The most distinctive residue of this site is a glutamate that the starting binder surrounds with leucines and arginines, engaging both its carbon chain and its charge. It lies on an acidic, mostly helical face of the target, a thioredoxin family protein from Clostridium sp. The structures here are computed, and every gain or loss in binding is a prediction rather than a measurement.

Target: MVNLDKCISYEEYISTAKEEEILFIDELYKQGRLVSHGVEDIKNIKSNINILVITDTFCKDSATTMPFLMKLSELNSKIHVNFLKKEGKEELLQELSGECRIPTIIKLDEKKQMKGKYIEFPQVVREKINGKNEEERKAIVEEVRSGKYNDEIQKEIIKLILK

Starting design, an 85-residue helical minibinder: SRAEMIIRATRTLIEFLYGRLIRRGQRAGLEELAELIRRTQQELARRLEAARRAGMPAEELSRFFEEVQRVAQELIRELERLEAQ

Co-folded model of the target and the binder:
Amino acid sequence: MVNLDKCISYEEYISTAKEEEILFIDELYKQGRLVSHGVEDIKNIKSNINILVITDTFCKDSATTMPFLMKLSELNSKIHVNFLKKEGKEELLQELSGECRIPTIIKLDEKKQMKGKYIEFPQVVREKINGKNEEERKAIVEEVRSGKYNDEIQKEIIKLILK
Amino acid sequence: SRAEMIIRATRTLIEFLYGRLIRRGQRAGLEELAELIRRTQQELARRLEAARRAGMPAEELSRFFEEVQRVAQELIRELERLEAQ
């Protein structure tokens, strides 16, 4: 059972960001535009959905991913997104995800038990970086941040929300 | 420069939050949102002071302060309306 009492909103989360972080968060938020895939399914959700995000404002991969989660959540007031900053929560992050990676996005059921998770990158990217050295991994991560995998991010975030 | 970054970041944050606070006030529970606004106003005030020291024009500072106050007042009025029901 996950306790959401110490969570903050996305608005409070971004208000804690450093100046340089605010600039890339805004830029990447504008870049992360929704496509039509799966949008009607999100709009048609009838039950309250709780999403937990564990991340921090320094993370550009979070800044790449959050626009999709947050823009989708704006389509249906039943979707509630809760933030925990990673600092001081590393044991919880390891316990819930098994990997200590950010962003970690968790779908919760009505009893606040984990129904699904999205860890760091979409599956196609995670498979692509498997077995790569650090330089090869960095190149792939730069592709993610440039928007190359935005459709896959949206697809997997929608799949997570609908679990 | 660092001063220019502080001013740009402050402007960007206010515009980003302002849009979201308006949309959230239209869809969310107002009591929770009023507390959120109160908490974010404290941080915005700190950042506006830093922007002032970094050289943001006083007229621009006044416009941002007025915009934040207007959003807060609208949300407070909505909360009062719901409590009267």

That glutamate is target E11. Binder helix 1 runs past it and across target I14, I22 and L23, while helix 2 reaches target E12, S15 and E19. Each design is compared with its parent, the best design up to that point. Changed residues always belong to the binder.

## Design 1: L13F

L13, in helix 1, rests against target I14, S15 and I22. Phenylalanine here is predicted to be tolerated, with no real gain, so the parent stays. The ring keeps the same partners, but binder A9 loses target I22 and binder L17 loses target I14. The extra bulk may fit at its neighbours' expense.

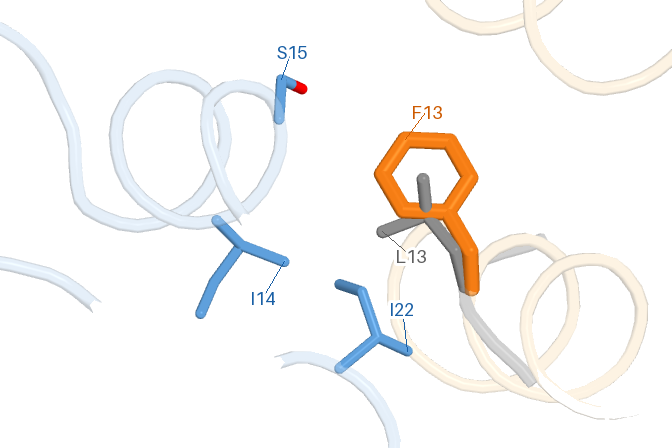
L13F beside target I14, S15 and I22, with the old side chain gray, the new one orange and target residues blue. The close-ups each come from a single predicted structure, whose polar contacts are dashed; the text counts only contacts that most of the models share.

## Design 2: F16H/L17Y

F16 lies against target Y10, I14 and Y29, and L17 against target E11 and I14. The pair is predicted to be very damaging and is dropped. No reliable binding pose emerges. Both changes bring polar groups near I14, which may be costly, but their effects cannot be separated.

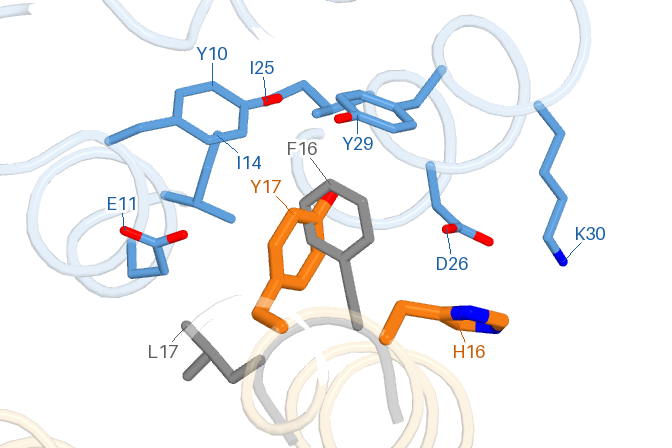
F16H/L17Y among target Y10, E11, I14, I25, D26, Y29 and K30.

## Design 3: R8L/R20L

R8 leans on target L23. R20 touches target Y10, forms salt bridges with E11 and E74, and hydrogen-bonds to Y29. These changes are expected to hurt badly, and the parent stays. The binder cannot be placed with confidence. Leucine can make none of R20's polar bonds, a plausible cause, though R8L may contribute.

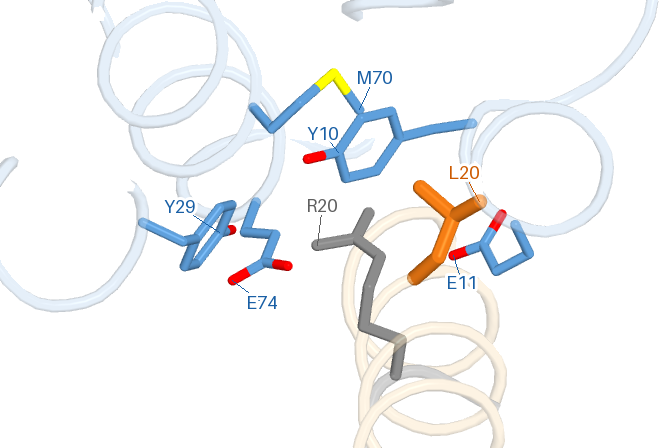
R20L overlaid on the parent's pose, with target Y10, E11, Y29, M70 and E74.

## Design 4: T12Y/R47Y

T12 contacts target I22 and D26. R47, in helix 2, pairs with target E19 and hydrogen-bonds to the backbone of S15 and A17. The predicted effect is strongly negative, so neither change is kept. The complex has no dependable pose to inspect. Tyrosine could crowd position 12, or the loss of R47's charge could be responsible.

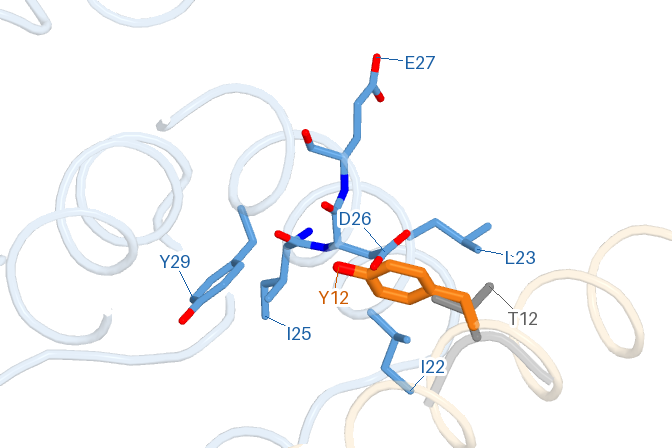
T12Y overlaid on the parent's pose, near target I22, L23, I25, D26, E27 and Y29.

## Design 5: A9M/R20V

A9 nestles against target E19, I22 and L23, while R20 links target E11, E74 and Y29. This design is predicted to weaken binding greatly and is set aside. Its docking is uncertain. Valine removes R20's polar bonds, as leucine did, but methionine may also overfill the space around position 9.

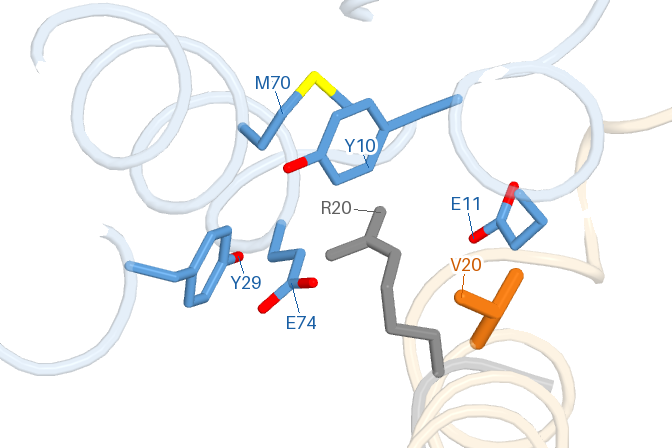
R20V overlaid on the parent's pose, with target Y10, E11, Y29, M70 and E74.

## Design 6: F16L/E43D

F16 touches target Y10, I14 and Y29, and E43, in helix 2, touches target S15. The predicted effect is neutral, leaving the parent in place. L16 keeps I14 and picks up D26 but leaves both tyrosines, and D43 makes no lasting contact. Binder R20 also loses its hydrogen bond to Y29. In this background, a ring at 16 appears dispensable.

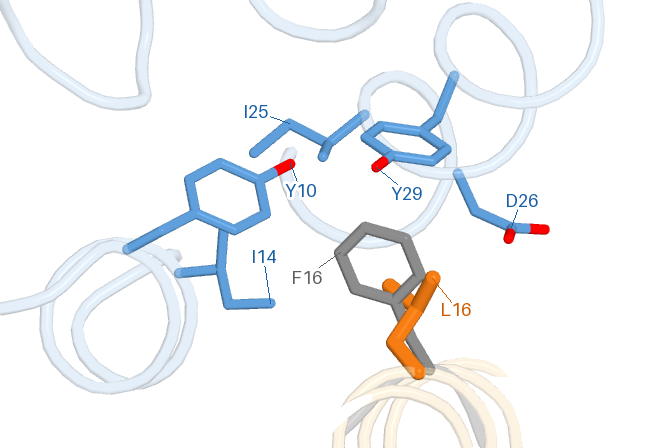
F16L near target Y10, I14, I25, D26 and Y29.

## Design 7: R24K/T40I

R24 forms a salt bridge with target E11, and T40, in helix 2, only grazes target E11, E12 and S15. The pair is expected to help, and it becomes the parent. In this model K24 just brushes E11 and I40 has no consistent target contact, so the contacts do not explain the gain. Isoleucine suits a helix better than threonine does, but neither change can be credited alone.

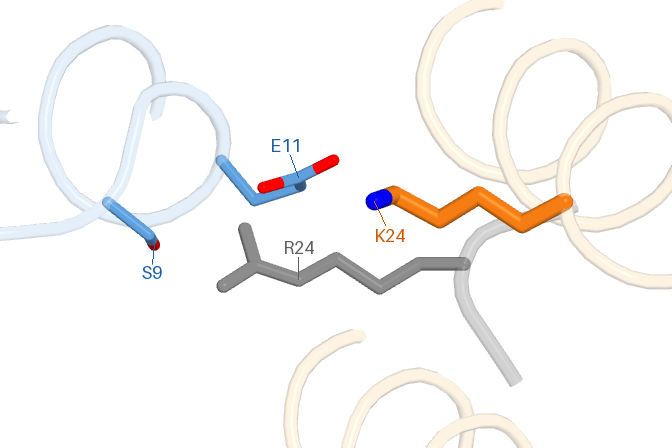
R24K beside target S9 and E11.

## Design 8: L13K/R27E

L13 sits on target I14, S15 and I22, and in this parent R27 hydrogen-bonds to the backbone of target E74. The changes are predicted to be highly damaging and are discarded. K13 bonds to the backbone of S15 and A17 but leaves I14, while E27 hardly reaches E74 and S77. Likely costs are a charge on a hydrophobic patch and an acid facing another acid.

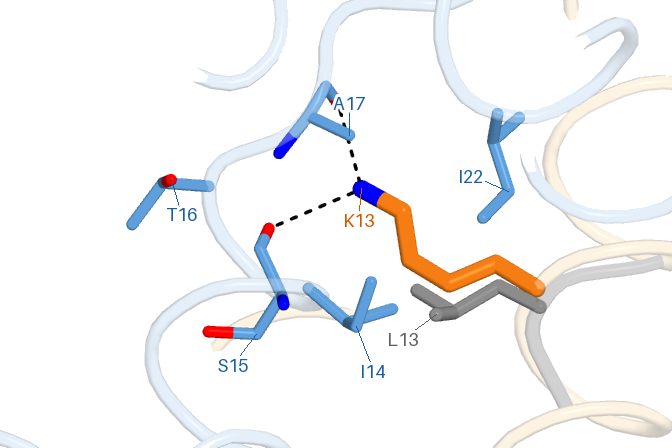
L13K with target I14, S15, T16, A17 and I22.

## Design 9: F16W

F16 now contacts target Y10, I14, D26 and Y29. Tryptophan is predicted to weaken binding sharply, so phenylalanine stays. W16 keeps all of these except D26, while binder M5 and T12 lose target L23 and binder A9 gains it. The larger ring may alter how the whole helix sits.

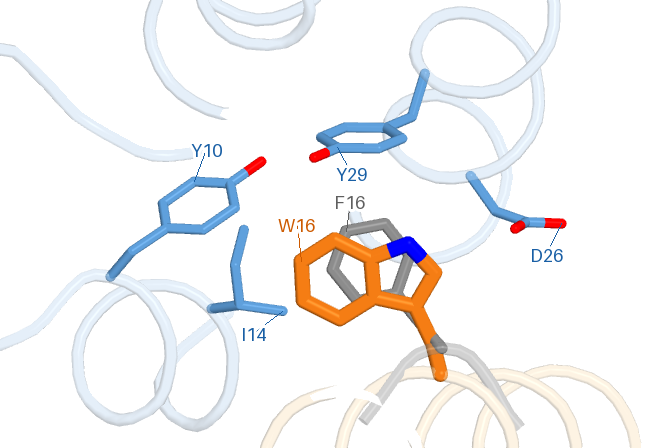
F16W among target Y10, I14, D26 and Y29.

## Design 10: T12I/Q69K

T12 lies against target I22, L23 and D26, while Q69, in helix 3, has no regular contact with the target. This pair is predicted to be advantageous and is carried forward. I12 touches I22 and D26, K69 stays off the target, and binder L36 gains target E12. Swapping a hydroxyl for hydrocarbon beside I22 could help, as could more positive charge near an acidic surface. The design does not distinguish the two.

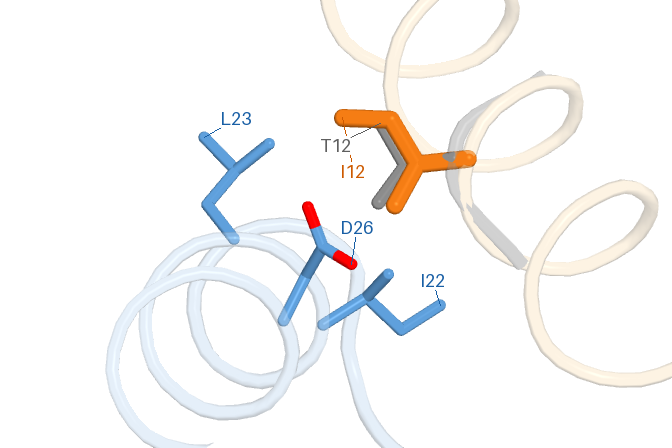
T12I against target I22, L23 and D26.

## Design 11: M5R/R52E

M5 rests on target E19 and L23, and R52, in helix 2, makes no sustained target contact. The predicted effect is strongly negative, and the parent stands. R5 only skims E19, E52 stays clear, and binder R2 loses its salt bridge to target E20. Giving up methionine's cover of L23 may be the cost, though the charge reversal at 52 could matter too.

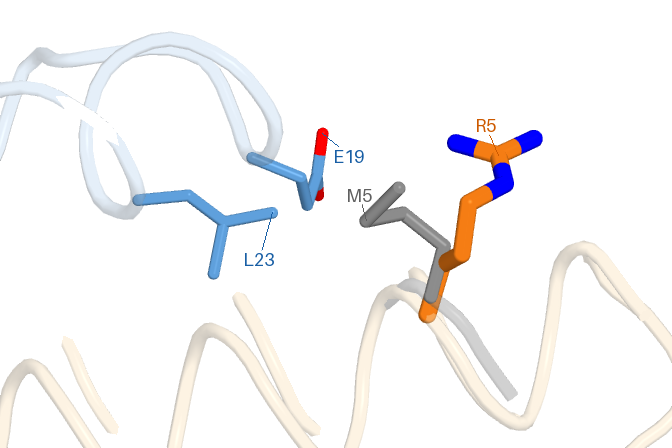
M5R near target E19 and L23.

## Design 12: F16L/I40M

F16 contacts target Y10, I14 and Y29, while I40 lightly touches target E11 and S15. The combination is expected to hurt a great deal and is not kept. L16 retains only I14, M40 makes no stable contact, and binder R2 loses its salt bridges. Since F16L was tolerated in design 6, the cause may be I40M or the different background.

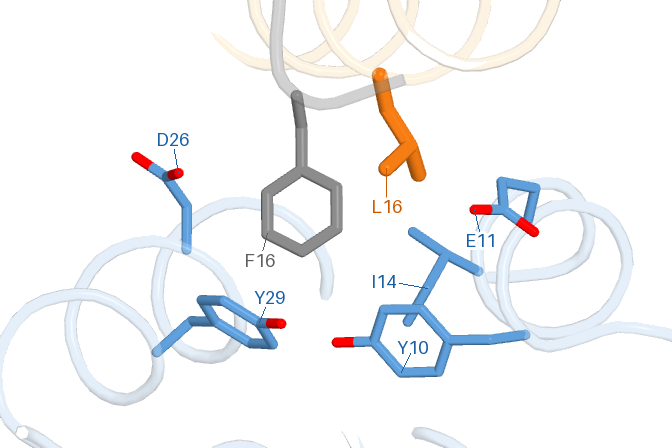
F16L with target Y10, E11, I14, D26 and Y29.

## Design 13: R20H/E43T

R20 bridges target E11 and E74, touches Y10 and bonds to Y29, and E43 contacts target S15. This design is predicted to weaken binding substantially, so the parent stays. T43 still touches S15. H20 hydrogen-bonds to both glutamates, but the salt bridges and the Y29 bond are gone. This suggests that a mostly neutral donor cannot replace arginine's charge and reach, although E43T may share the blame.

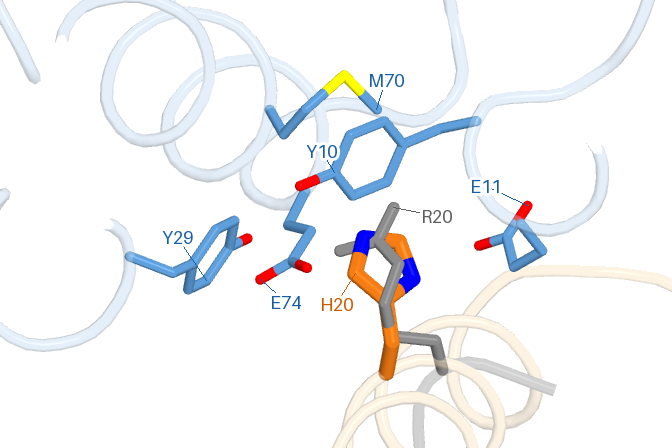
R20H among target Y10, E11, Y29, M70 and E74.

## Design 14: I6L

I6, early in helix 1, touches target E19. Leucine is predicted to be very damaging and is not adopted. L6 still touches E19, and binder M5 even gains target E20. The contacts offer no explanation, though the different branching might disturb the binder's own packing.

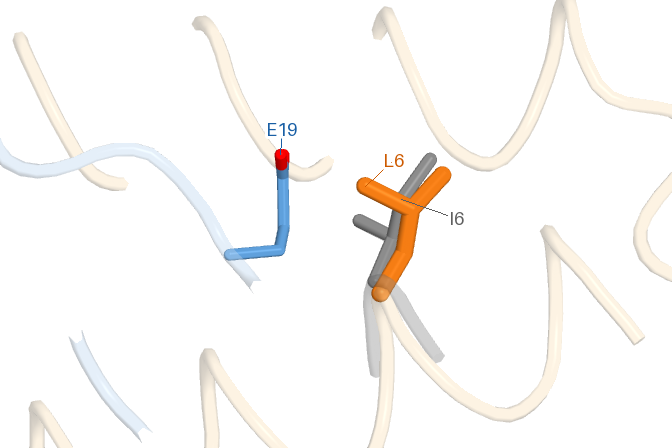
I6L beside target E19.

## Design 15: R2A/L17A

In this parent R2 forms salt bridges with target E19 and E20, and L17 lies against target E11. The alanines are expected to hurt severely and are dropped. A2 loses its hold on the target, A17 scarcely reaches E11, and binder M5, L13 and L21 also lose packing. The lost charge pairing, the lost bulk or both could be responsible.

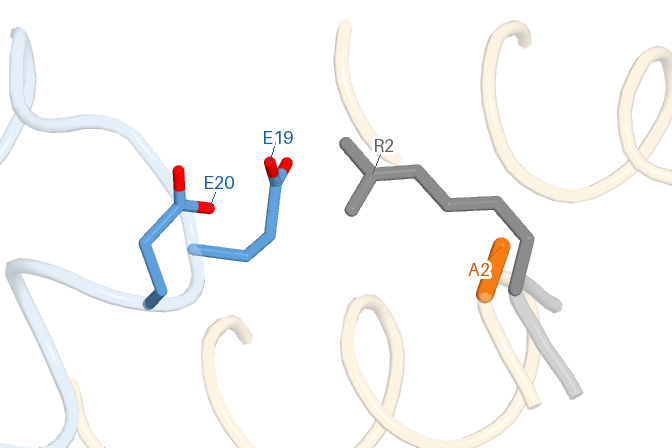
R2A near target E19 and E20.

## Design 16: K24W

In the current parent's model, K24 lies along target E11 and forms a salt bridge with it. Tryptophan is predicted to strengthen binding greatly, and the change is kept. W24 rests on E11 without a salt bridge, and the binder shifts position. Binder I12 gains target L23, L17 gains target S15, and S62 hydrogen-bonds to target E19, while binder R2 loses its salt bridges and L13 leaves target I14. The broad ring probably covers the glutamate's carbon chain and favors the new seating, with R20 still answering its charge.

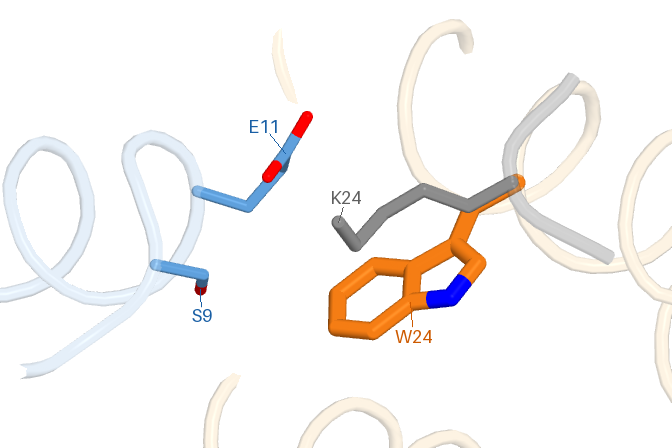
K24W beside target S9 and E11.

## What the target wants

The best design overall is design 16, which carries T12I/R24W/T40I/Q69K relative to the start and is predicted to bind far more strongly.

Final design: SRAEMIIRATRILIEFLYGRLIRWGQRAGLEELAELIRRIQQELARRLEAARRAGMPAEELSRFFEEVKRVAQELIRELERLEAQ

Its interface is modelled with confidence, and helix 3 now accompanies helix 1 on the target in place of helix 2. Binder F65 lies on target K18, E19 and I22, K69 and Q73 hydrogen-bond to the target's S15–A17 stretch, and I76 touches target E11 and E12.

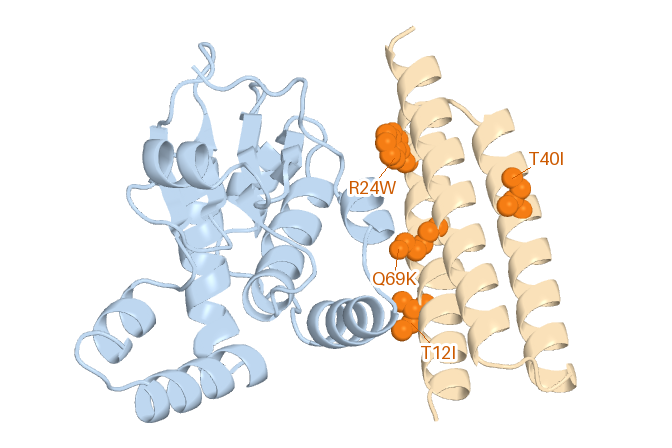
The final complex, with the target pale blue, the binder pale orange and side chains that differ from the start as orange spheres.

The predictions favor meeting target E11 with both charge and hydrophobic cover. Arginine at binder position 20 supplies the charge and also reaches target E74 and Y29. Every design replacing it is predicted to be much worse, though each has a second change. Leucines at 17 and 21 and tryptophan at 24 supply the cover, and that tryptophan is the only gain traced to a single change.

Around target I22 and L23, the predictions favor nonpolar side chains of modest size: binder M5, A9, I12 and L13, with phenylalanine tolerated at 13. Phenylalanine at 16, facing target Y29, is the safest choice, as leucine is tolerated in only one of its two settings. Avoid tryptophan at 16 and leucine at 6, each predicted to be very damaging alone, and be wary of charges at 5 and 13. Binder E66 and E80 end up close to target E19 and E12, so the effect of removing those like charges is an open question.